# Designing an antibody Fv against RhuM

The target is the RhuM protein from Bacteroidales, shown here as what may be a single domain.

Target sequence: MKRGIIIIENKTVSVTGNEVWMTATEIAGLFHAGVPAVNAAIKAVRKSDVLNDYEVCRYMRLENGLHADVYALEIIIPIAFRLNTYCTHVFRRWWKTEKYGRKL

Starting Fv: VH: EVKLVESGGDLVKPGGSLKLSCAASGFTFSSFEMSWVRQTPDKRLEWVATIEQFYGNTYYPDSVKGRFTISRDNAKNTLYLQMSSLKSEDTAMYYCARADPLDSSIMAYWGQGTTVTVSS VL: DIELTQSPSSLTVTAGEKVTMSCKSSQSLLNSNNGRLLLTWYQQKPGQPPKLLIYWGSNRFSGVPDRFTGSGSGRDFTLTISSVQAEDLAVYYCQNNYNLPYTFGAGTKLELK

Predicted starting complex, target first:
């Protein structure tokens, strides 16, 4: 059982695994952005106390046996709206389409 | 309420084997990293095993590696410690511990323990 | 392996006194990526299992009275009880949760006169 990872390939967004839990480095790879820019965006999103509980941010053991900070989809979505890359535009369009006609 | 209840502690001879159990309730067992920690008669604490919940990877200190096996049965909400080639220095109270949800390196909840005595 | 040296090994004090105990690590427990001190304090009362007291060097776990204060930097950590109560009779352990193997200090036993 693996933690969920979002991938963008040729304008296609897919999710591996189960629940999404991604490191800042993995989010940077997803959006083709620098890790410093992703970290700054994470800080900005996390200024709200409602987004700082264990449901959206954890310090988790990864497959290599080392711990890292990981972030849920509730953190990743706002990051895609704060950064301006080709991949964030692809992600935003995918996210909007996924919610079209569906009850939240 | 998080509840962890260890069992299976016993008196065994050197070279023997023993399997400990930890029954878990009050939380979603499959969502948490679990550990065993022992307390020797001199009151020293020693971490002895961890099993994580996503990949099933297990981790041990050198003192027990190759002799102890941690496992879990998520359908039964039960953590296990299979001990073999037991030595007198394995004599201890064995605690089951559940990780904190915010930081899985923190053992936030502990059971009452089960006693293992290894003696001739 | 990270070694933790706790001092003193025991303290005998009168209720209401301020007490301070030390935990020294053989290497830094500071995670430079998130700024956290990956050191945990446990309280173990007689006949009970250890209970989580302080995490990340200075954060009180839920239900822990504010008379307990953890502090530290890198390798040097302190647990302070501002006004010791009778129910604080226990052994206090620090633990490295920076990397495996997880290691514990030998403990500081707090006794009351």
């Amino acid at each position: 059982m693996k933690r969920g990872i979002i991938i963008i390939e040729n304008k296609t967004v897919s999710v591996t695994g189960n629940e999404v839990w991604m490191t800042a480095t993995e989010i940077a790879g997803l959006f083709h952005a620098g890790v410093p820019a992703v970290n700054a965006a994470i800080k900005a999103v996390r200024k709200s106390d409602v987004l700082n509980d264990y449901e959206v941010c954890r310090y988790m053991r990864l497959e290599n046996g080392l711990h890292a900070d990981v972030y849920a989809l509730e953190i990743i979505i706002p990051i895609a709206f704060r950064l301006n890359t080709y991949c964030t535009h692809v992600f935003r369009r995918w996210w909007k389409t996924e919610k079209y006609g569906r009850k939240l | 309420e998080v509840k962890l209840v260890e069992s299976g502690g016993d008196l065994v001879k050197p070279g023997g084997s023993l399997k400990l159990s930890c029954a878990a309730s009050g939380f979603t067992f499959s969502s948490f990293e679990m550990s065993w920690v022992r307390q020797t008669p001199d009151k020293r604490l020693e971490w002895v095993a961890t099993i994580e919940q996503f990949y099933g990877n297990t981790y041990y200190p050198d003192s027990v590696k190759g002799r102890f096996t941690i496992s879990r049965d998520n359908a039964k909400n039960t953590l296990y410690l299979q001990m073999s080639s037991l030595k007198s220095e394995d004599t201890a109270m064995y605690y089951c511990a559940r990780a904190d949800p915010l930081d899985s390196s923190i053992m936030a909840y502990w059971g009452q323990g089960t006693t293992v005595t290894v003696s001739s | 392996d990270i070694e933790l040296t706790q001092s003193p090994s025991s303290l005998t004090v009168t209720a209401g006194e301020k007490v301070t105990m030390s935990c020294k690590s053989s290497q830094s427990l500071l995670n430079s990526n998130n700024g956290r001190l990956l050191l945990t304090w446990y309280q173990q009362k007689p006949g009970q299992p250890p209970k989580l007291l302080i995490y990340w060097g200075s954060n009180r776990f839920s239900g822990v009275p504010d008379r307990f204060t953890g502090s530290g930097s890198g390798r040097d950590f302190t647990l302070t009880i501002s006004s010791v109560q009778a129910e604080d009779l226990a052994v206090y352990y620090c633990q490295n949760n920076y990397n495996l193997p997880y290691t514990f200090g030998a403990g500081t036993k707090l006794e009351l006169k």

The site centers on target strands carrying Y59, M60, R61, H67 and D69, bordered by the N-terminus and by Y54 in a helix. HC and LC mark the binder's heavy and light chains, each numbered sequentially. All structures and binding effects described here are predictions, not measurements.

Each variant is made from, and compared with, the parent sequence, meaning the best design so far.

## 1. HC S104E/S105A and LC Y102D

With HC S104E/S105A and LC Y102D, predicted binding is far weaker than the parent's. In the parent, both serines hydrogen-bond to target H67, HC S104 also bonds to the backbone of target Y59 and R61, and LC Y102 bonds to target R61. The variant has no reliable pose. Glutamate may crowd this network, but the edits cannot be separated. The parent stays.

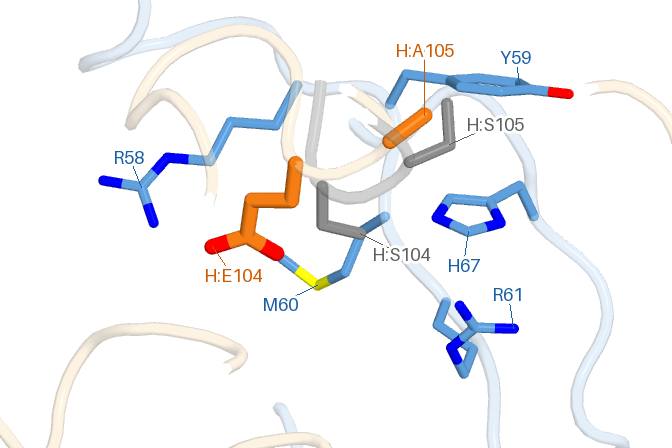
HC S104E/S105A on the parent's pose near target Y59, R61 and H67, with old side chains gray, new ones orange and target residues blue. Dashes in these pictures mark polar contacts in a single prediction; the text goes by what most predictions agree on, which may be fewer bonds.

## 2. HC F54W/L102R and LC L38F

HC F54W/L102R and LC L38F render the binder more potent in the prediction. HC W54 gives up phenylalanine's contact with target M1, keeps target M60 and reaches target K2, R3 and W21. HC R102 and LC F38 retain their predecessors' contacts around target Y59. The broader indole ring plausibly helps, though it is not tested alone. All three edits carry forward.

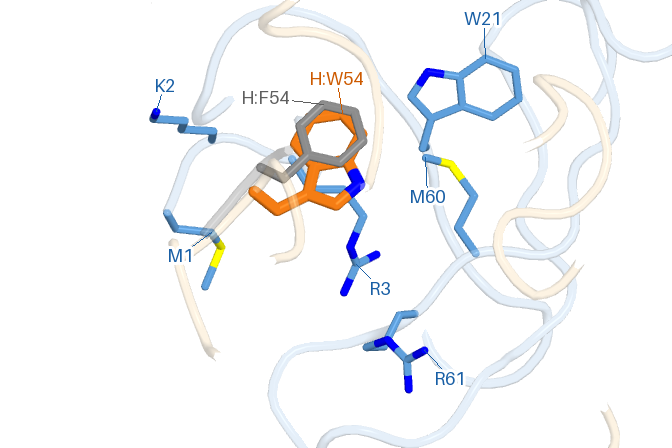
HC F54W among target M1, K2, R3, W21 and M60.

## 3. HC Y59I and LC L100Y/Y102F

The predicted affinity with HC Y59I and LC L100Y/Y102F trails the parent's by far. All three original residues meet target R61: HC Y59 lies against it, LC L100 grazes it and LC Y102 hydrogen-bonds to it. No dependable pose emerges, perhaps because isoleucine lacks the flat ring and phenylalanine the hydroxyl. The edits are dropped.

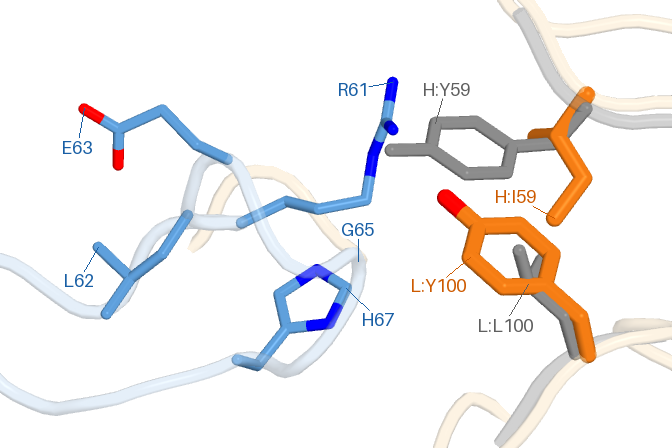
HC Y59I and LC L100Y near target R61, E63 and G65.

## 4. HC E33S

The HC E33S variant is predicted to bind far more weakly than the parent sequence. Glutamate forms a salt bridge with target R61, which short, neutral serine cannot reproduce, and the variant's placement becomes uncertain. This single edit suggests that the charge pair anchors the interface. HC E33 stays.

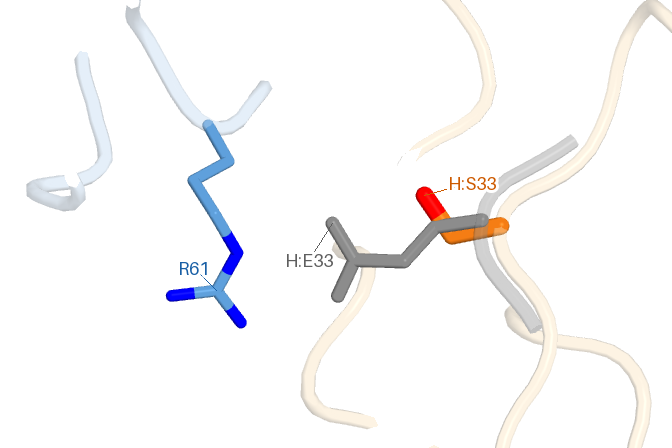
HC E33S on the parent's pose beside target R61.

## 5. HC D103T

HC D103T leaves the binder much less potent in the prediction. Aspartate rests against target Y59, whereas threonine only brushes it. The pose shifts: HC W54 and Y55 find new partners, but packing is lost at target R61, E63 and G65. Neutral, branched threonine may reshape the CDR-H3 loop. Aspartate is retained.

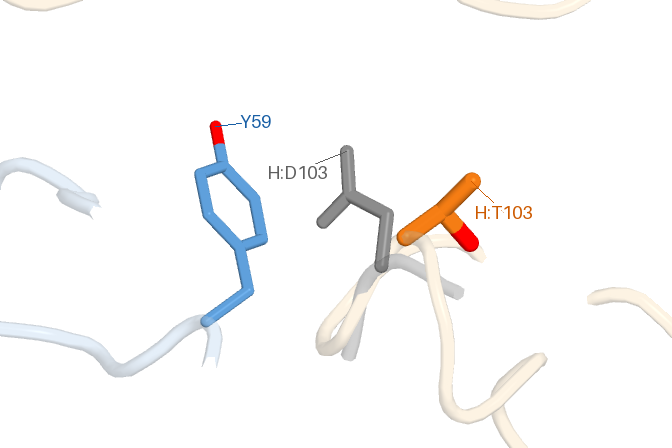
HC D103T beside target Y59, with the old binder laid onto the new pose.

## 6. HC P101W/R102I and LC L100Y

The computed affinity with HC P101W/R102I and LC L100Y falls far below the parent's. HC P101 and R102 normally lean on target Y54, and HC R102 pairs with the backbone of target Y59. LC L100 skims target R61. Added bulk may disturb this fit, but without a trustworthy pose the cause remains open. The parent stands.

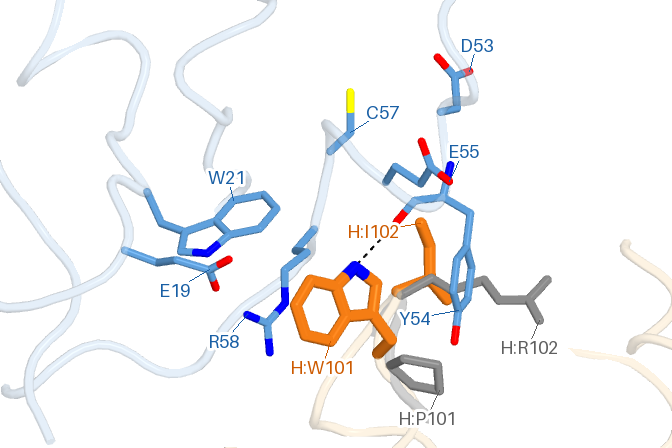
HC P101W/R102I near target Y54, E55 and R58.

## 7. HC Q53V

For HC Q53V, predicted binding is stronger than the parent's. Glutamine grazes target M60 and valine grazes target M1, so the contacts do not explain the gain. A compact nonpolar side chain may suit these methionines or steady the loop. The edit carries forward.

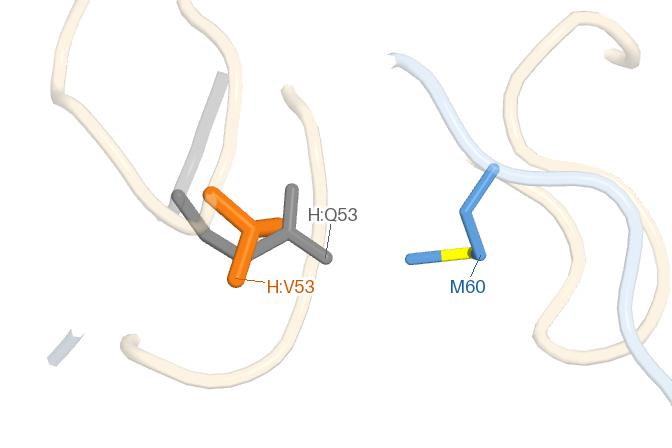
HC Q53V beside target M60.

## 8. HC P101R and LC N34V

HC P101R and LC N34V make the binder more potent, as modelled. Proline only skims target R58 and M60 in this parent. Arginine lies against target Y54 and bonds to its backbone, while its own backbone bonds to target R58. Meanwhile, LC V34 loses asparagine's hydrogen bond to target D69, and LC R36 no longer sits near the like-charged target R46.

The gains may outweigh both the lost bond and repulsion between HC R101 and target R58, although neither edit is isolated. Both carry forward.

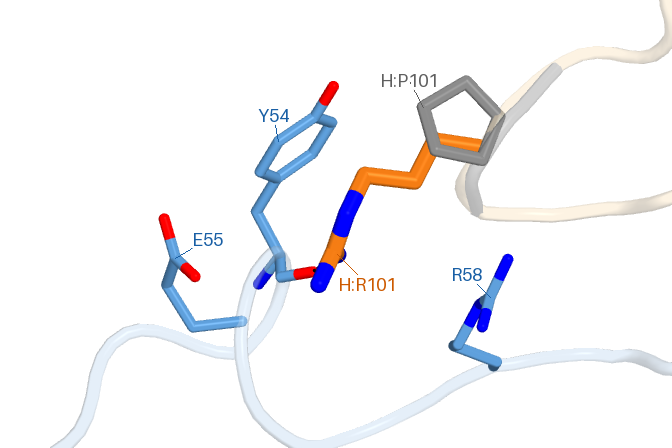
HC P101R with target Y54, E55 and R58.

## 9. LC R36Y

The affinity predicted for LC R36Y lags far behind the parent's. Arginine forms a salt bridge with target D69, while tyrosine makes no lasting target contact. New packing between LC V34 and target Y59 apparently cannot replace the charge pair. LC R36 stays.

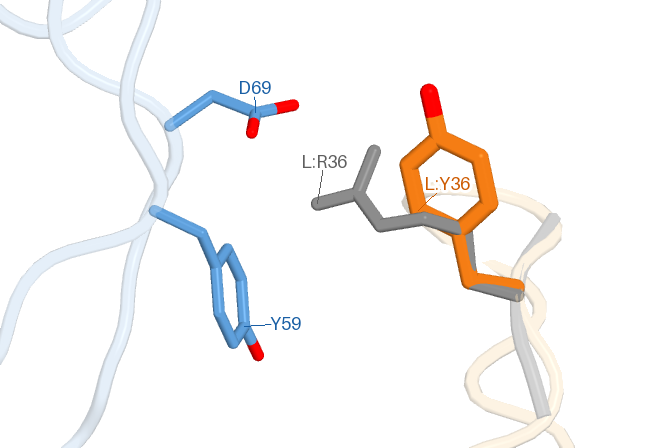
LC R36Y near target Y59 and D69.

## 10. HC T50I

The HC T50I variant is expected to bind far more weakly than its parent. Threonine's light touch on target R61 disappears, and HC Y55 loses contact with target L62. These modest changes hardly explain so large a drop, so threonine may support neighboring residues. The edit is discarded.

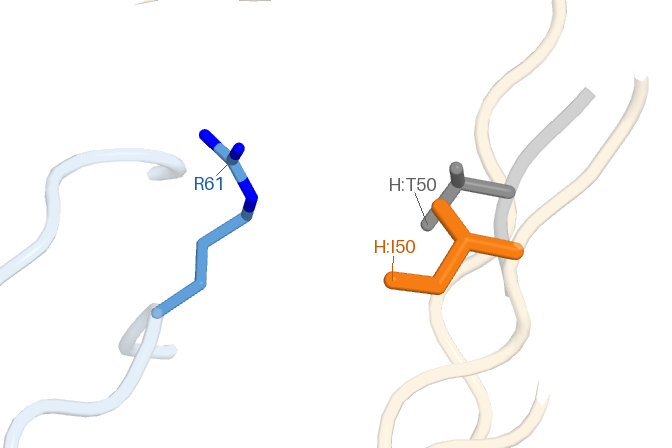
HC T50I near target R61.

## 11. HC T50S/N57D

HC T50S/N57D lowers the binder's predicted potency. Like isoleucine, HC S50 loses touch with target R61, hinting that threonine's particular shape matters. HC D57 loses asparagine's bond to the backbone of target E63 and brings negative charge near that glutamate. HC Y55 gains a bond to target E63 but leaves target L62. Either edit could be responsible, and neither is kept.

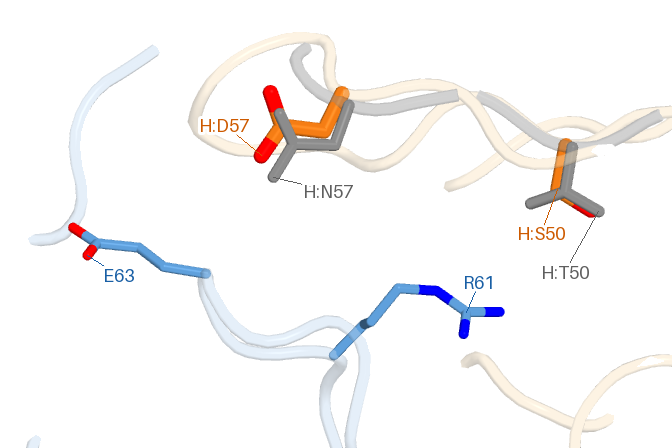
HC T50S/N57D with target R61 and E63.

## 12. HC S31A/Y55K/S105D

The modelled affinity of HC S31A/Y55K/S105D falls far short of the parent's. In the parent, HC S31 grazes target R58, HC Y55 covers target L62 and E63, and HC S105 fits against target H67. The variant cannot be placed reliably. Losing the ring or adding charge beside the histidine could each be costly. The parent remains.

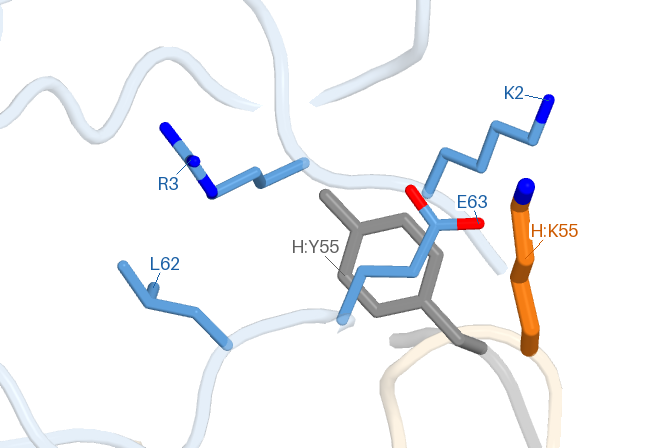
HC Y55K on the parent's pose near target K2, R3, L62 and E63.

## 13. HC S31G/V53S and LC L100F

With HC S31G/V53S and LC L100F, predicted binding is weaker than the parent's. HC S53 gains a backbone hydrogen bond with target M1, LC F100 settles against target R61, and HC G31 remains peripheral. However, HC Y59 loses contact with target G65. The contacts give no clear explanation, and new ones evidently need not improve a design. The edits are dropped.

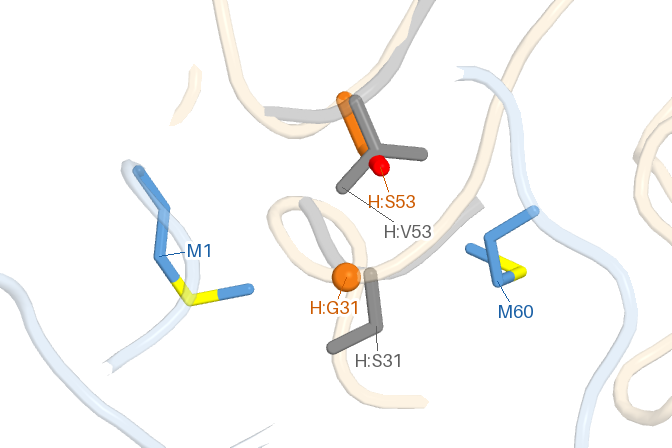
HC S31G/V53S near target M1 and M60.

## 14. HC D100S and LC L39V

HC D100S and LC L39V leave predicted potency about the same. Neither position has a persistent target contact before or after, which may explain the tolerance. The parent sequence is retained.

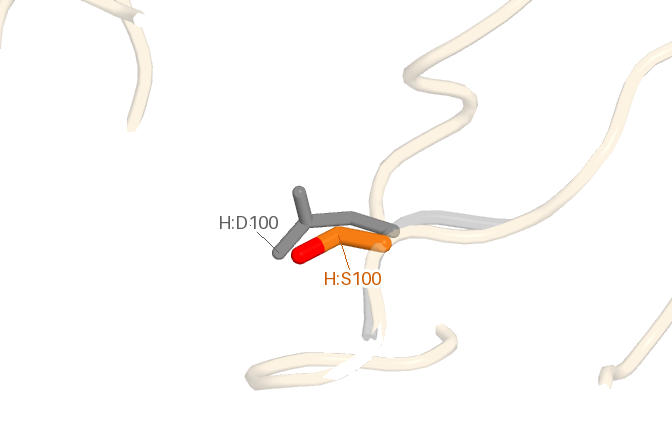
HC D100S, with no target residue close enough to draw.

## 15. HC W54F/Y55S/R101E

The computed affinity of HC W54F/Y55S/R101E trails the parent's. HC F54 reaches target E63 but loses target K2, W21 and L62, while small HC S55 only brushes target E63. HC E101 still meets target Y54 but lacks arginine's hydrogen bonds. Any attraction to target R58 seems insufficient to offset these losses. The parent stays.

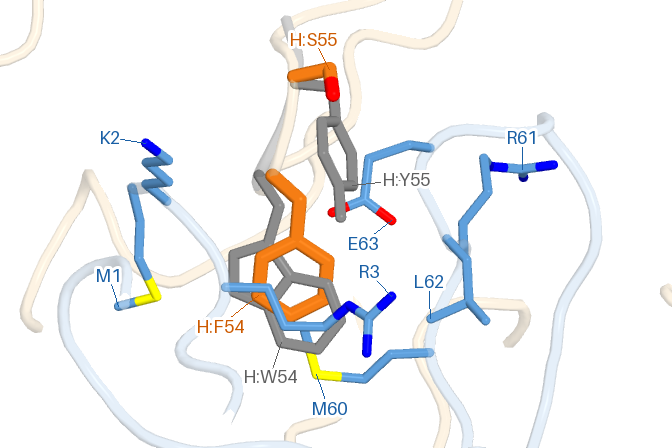
HC W54F/Y55S near target K2, R3, M60, L62 and E63.

## 16. HC W54F/R101P

The HC W54F/R101P variant is predicted to bind more weakly than its parent. Both edits restore starting residues. HC F54 keeps the backbone bond to target K2 but no longer rests against target K2 or L62. HC P101 still meets target Y54, but the hydrogen bonds to target Y54 and R58 vanish. This supports tryptophan and arginine as a pair, without dividing the credit, and both stay.

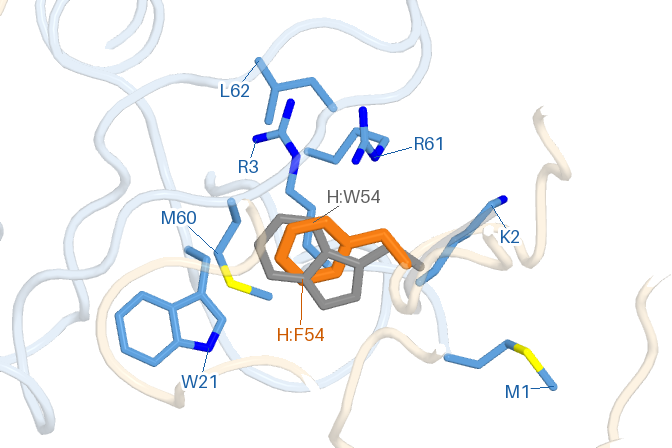
HC W54F among target K2, R3, W21, M60 and L62.

## The resulting design

The best design is variant 8, carrying HC Q53V/F54W/P101R/L102R and LC N34V/L38F. It is predicted to bind far better than the starting Fv, with a confidently modelled interface.

Final Fv: VH: EVKLVESGGDLVKPGGSLKLSCAASGFTFSSFEMSWVRQTPDKRLEWVATIEVWYGNTYYPDSVKGRFTISRDNAKNTLYLQMSSLKSEDTAMYYCARADRRDSSIMAYWGQGTTVTVSS VL: DIELTQSPSSLTVTAGEKVTMSCKSSQSLLNSNVGRLFLTWYQQKPGQPPKLLIYWGSNRFSGVPDRFTGSGSGRDFTLTISSVQAEDLAVYYCQNNYNLPYTFGAGTKLELK

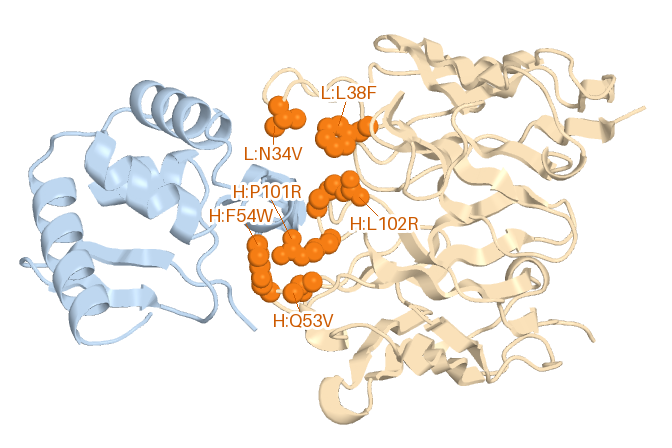
The final complex, with the target pale blue, the binder pale orange and side chains that differ from the start as orange spheres.

## What this target wants

The predictions favor complementary charges: acidic HC E33 facing target R61, and basic LC R36 facing target D69. Single edits also favor aspartate over threonine at HC 103, threonine over isoleucine at HC 50, and valine over glutamine at HC 53.

Grouped edits suggest, less directly, a broad aromatic at HC 54 between the target's N-terminus and M60, and arginine at HC 101 beside target Y54. They also favor small serines at HC 104 and 105, where CDR-H3 meets target Y59 and H67, and tyrosines at HC 55, HC 59 and LC 102 around target R61 to G65.

The predictions argue against removing either salt bridge and, more tentatively, against putting acidic side chains at HC 57, 104 or 105.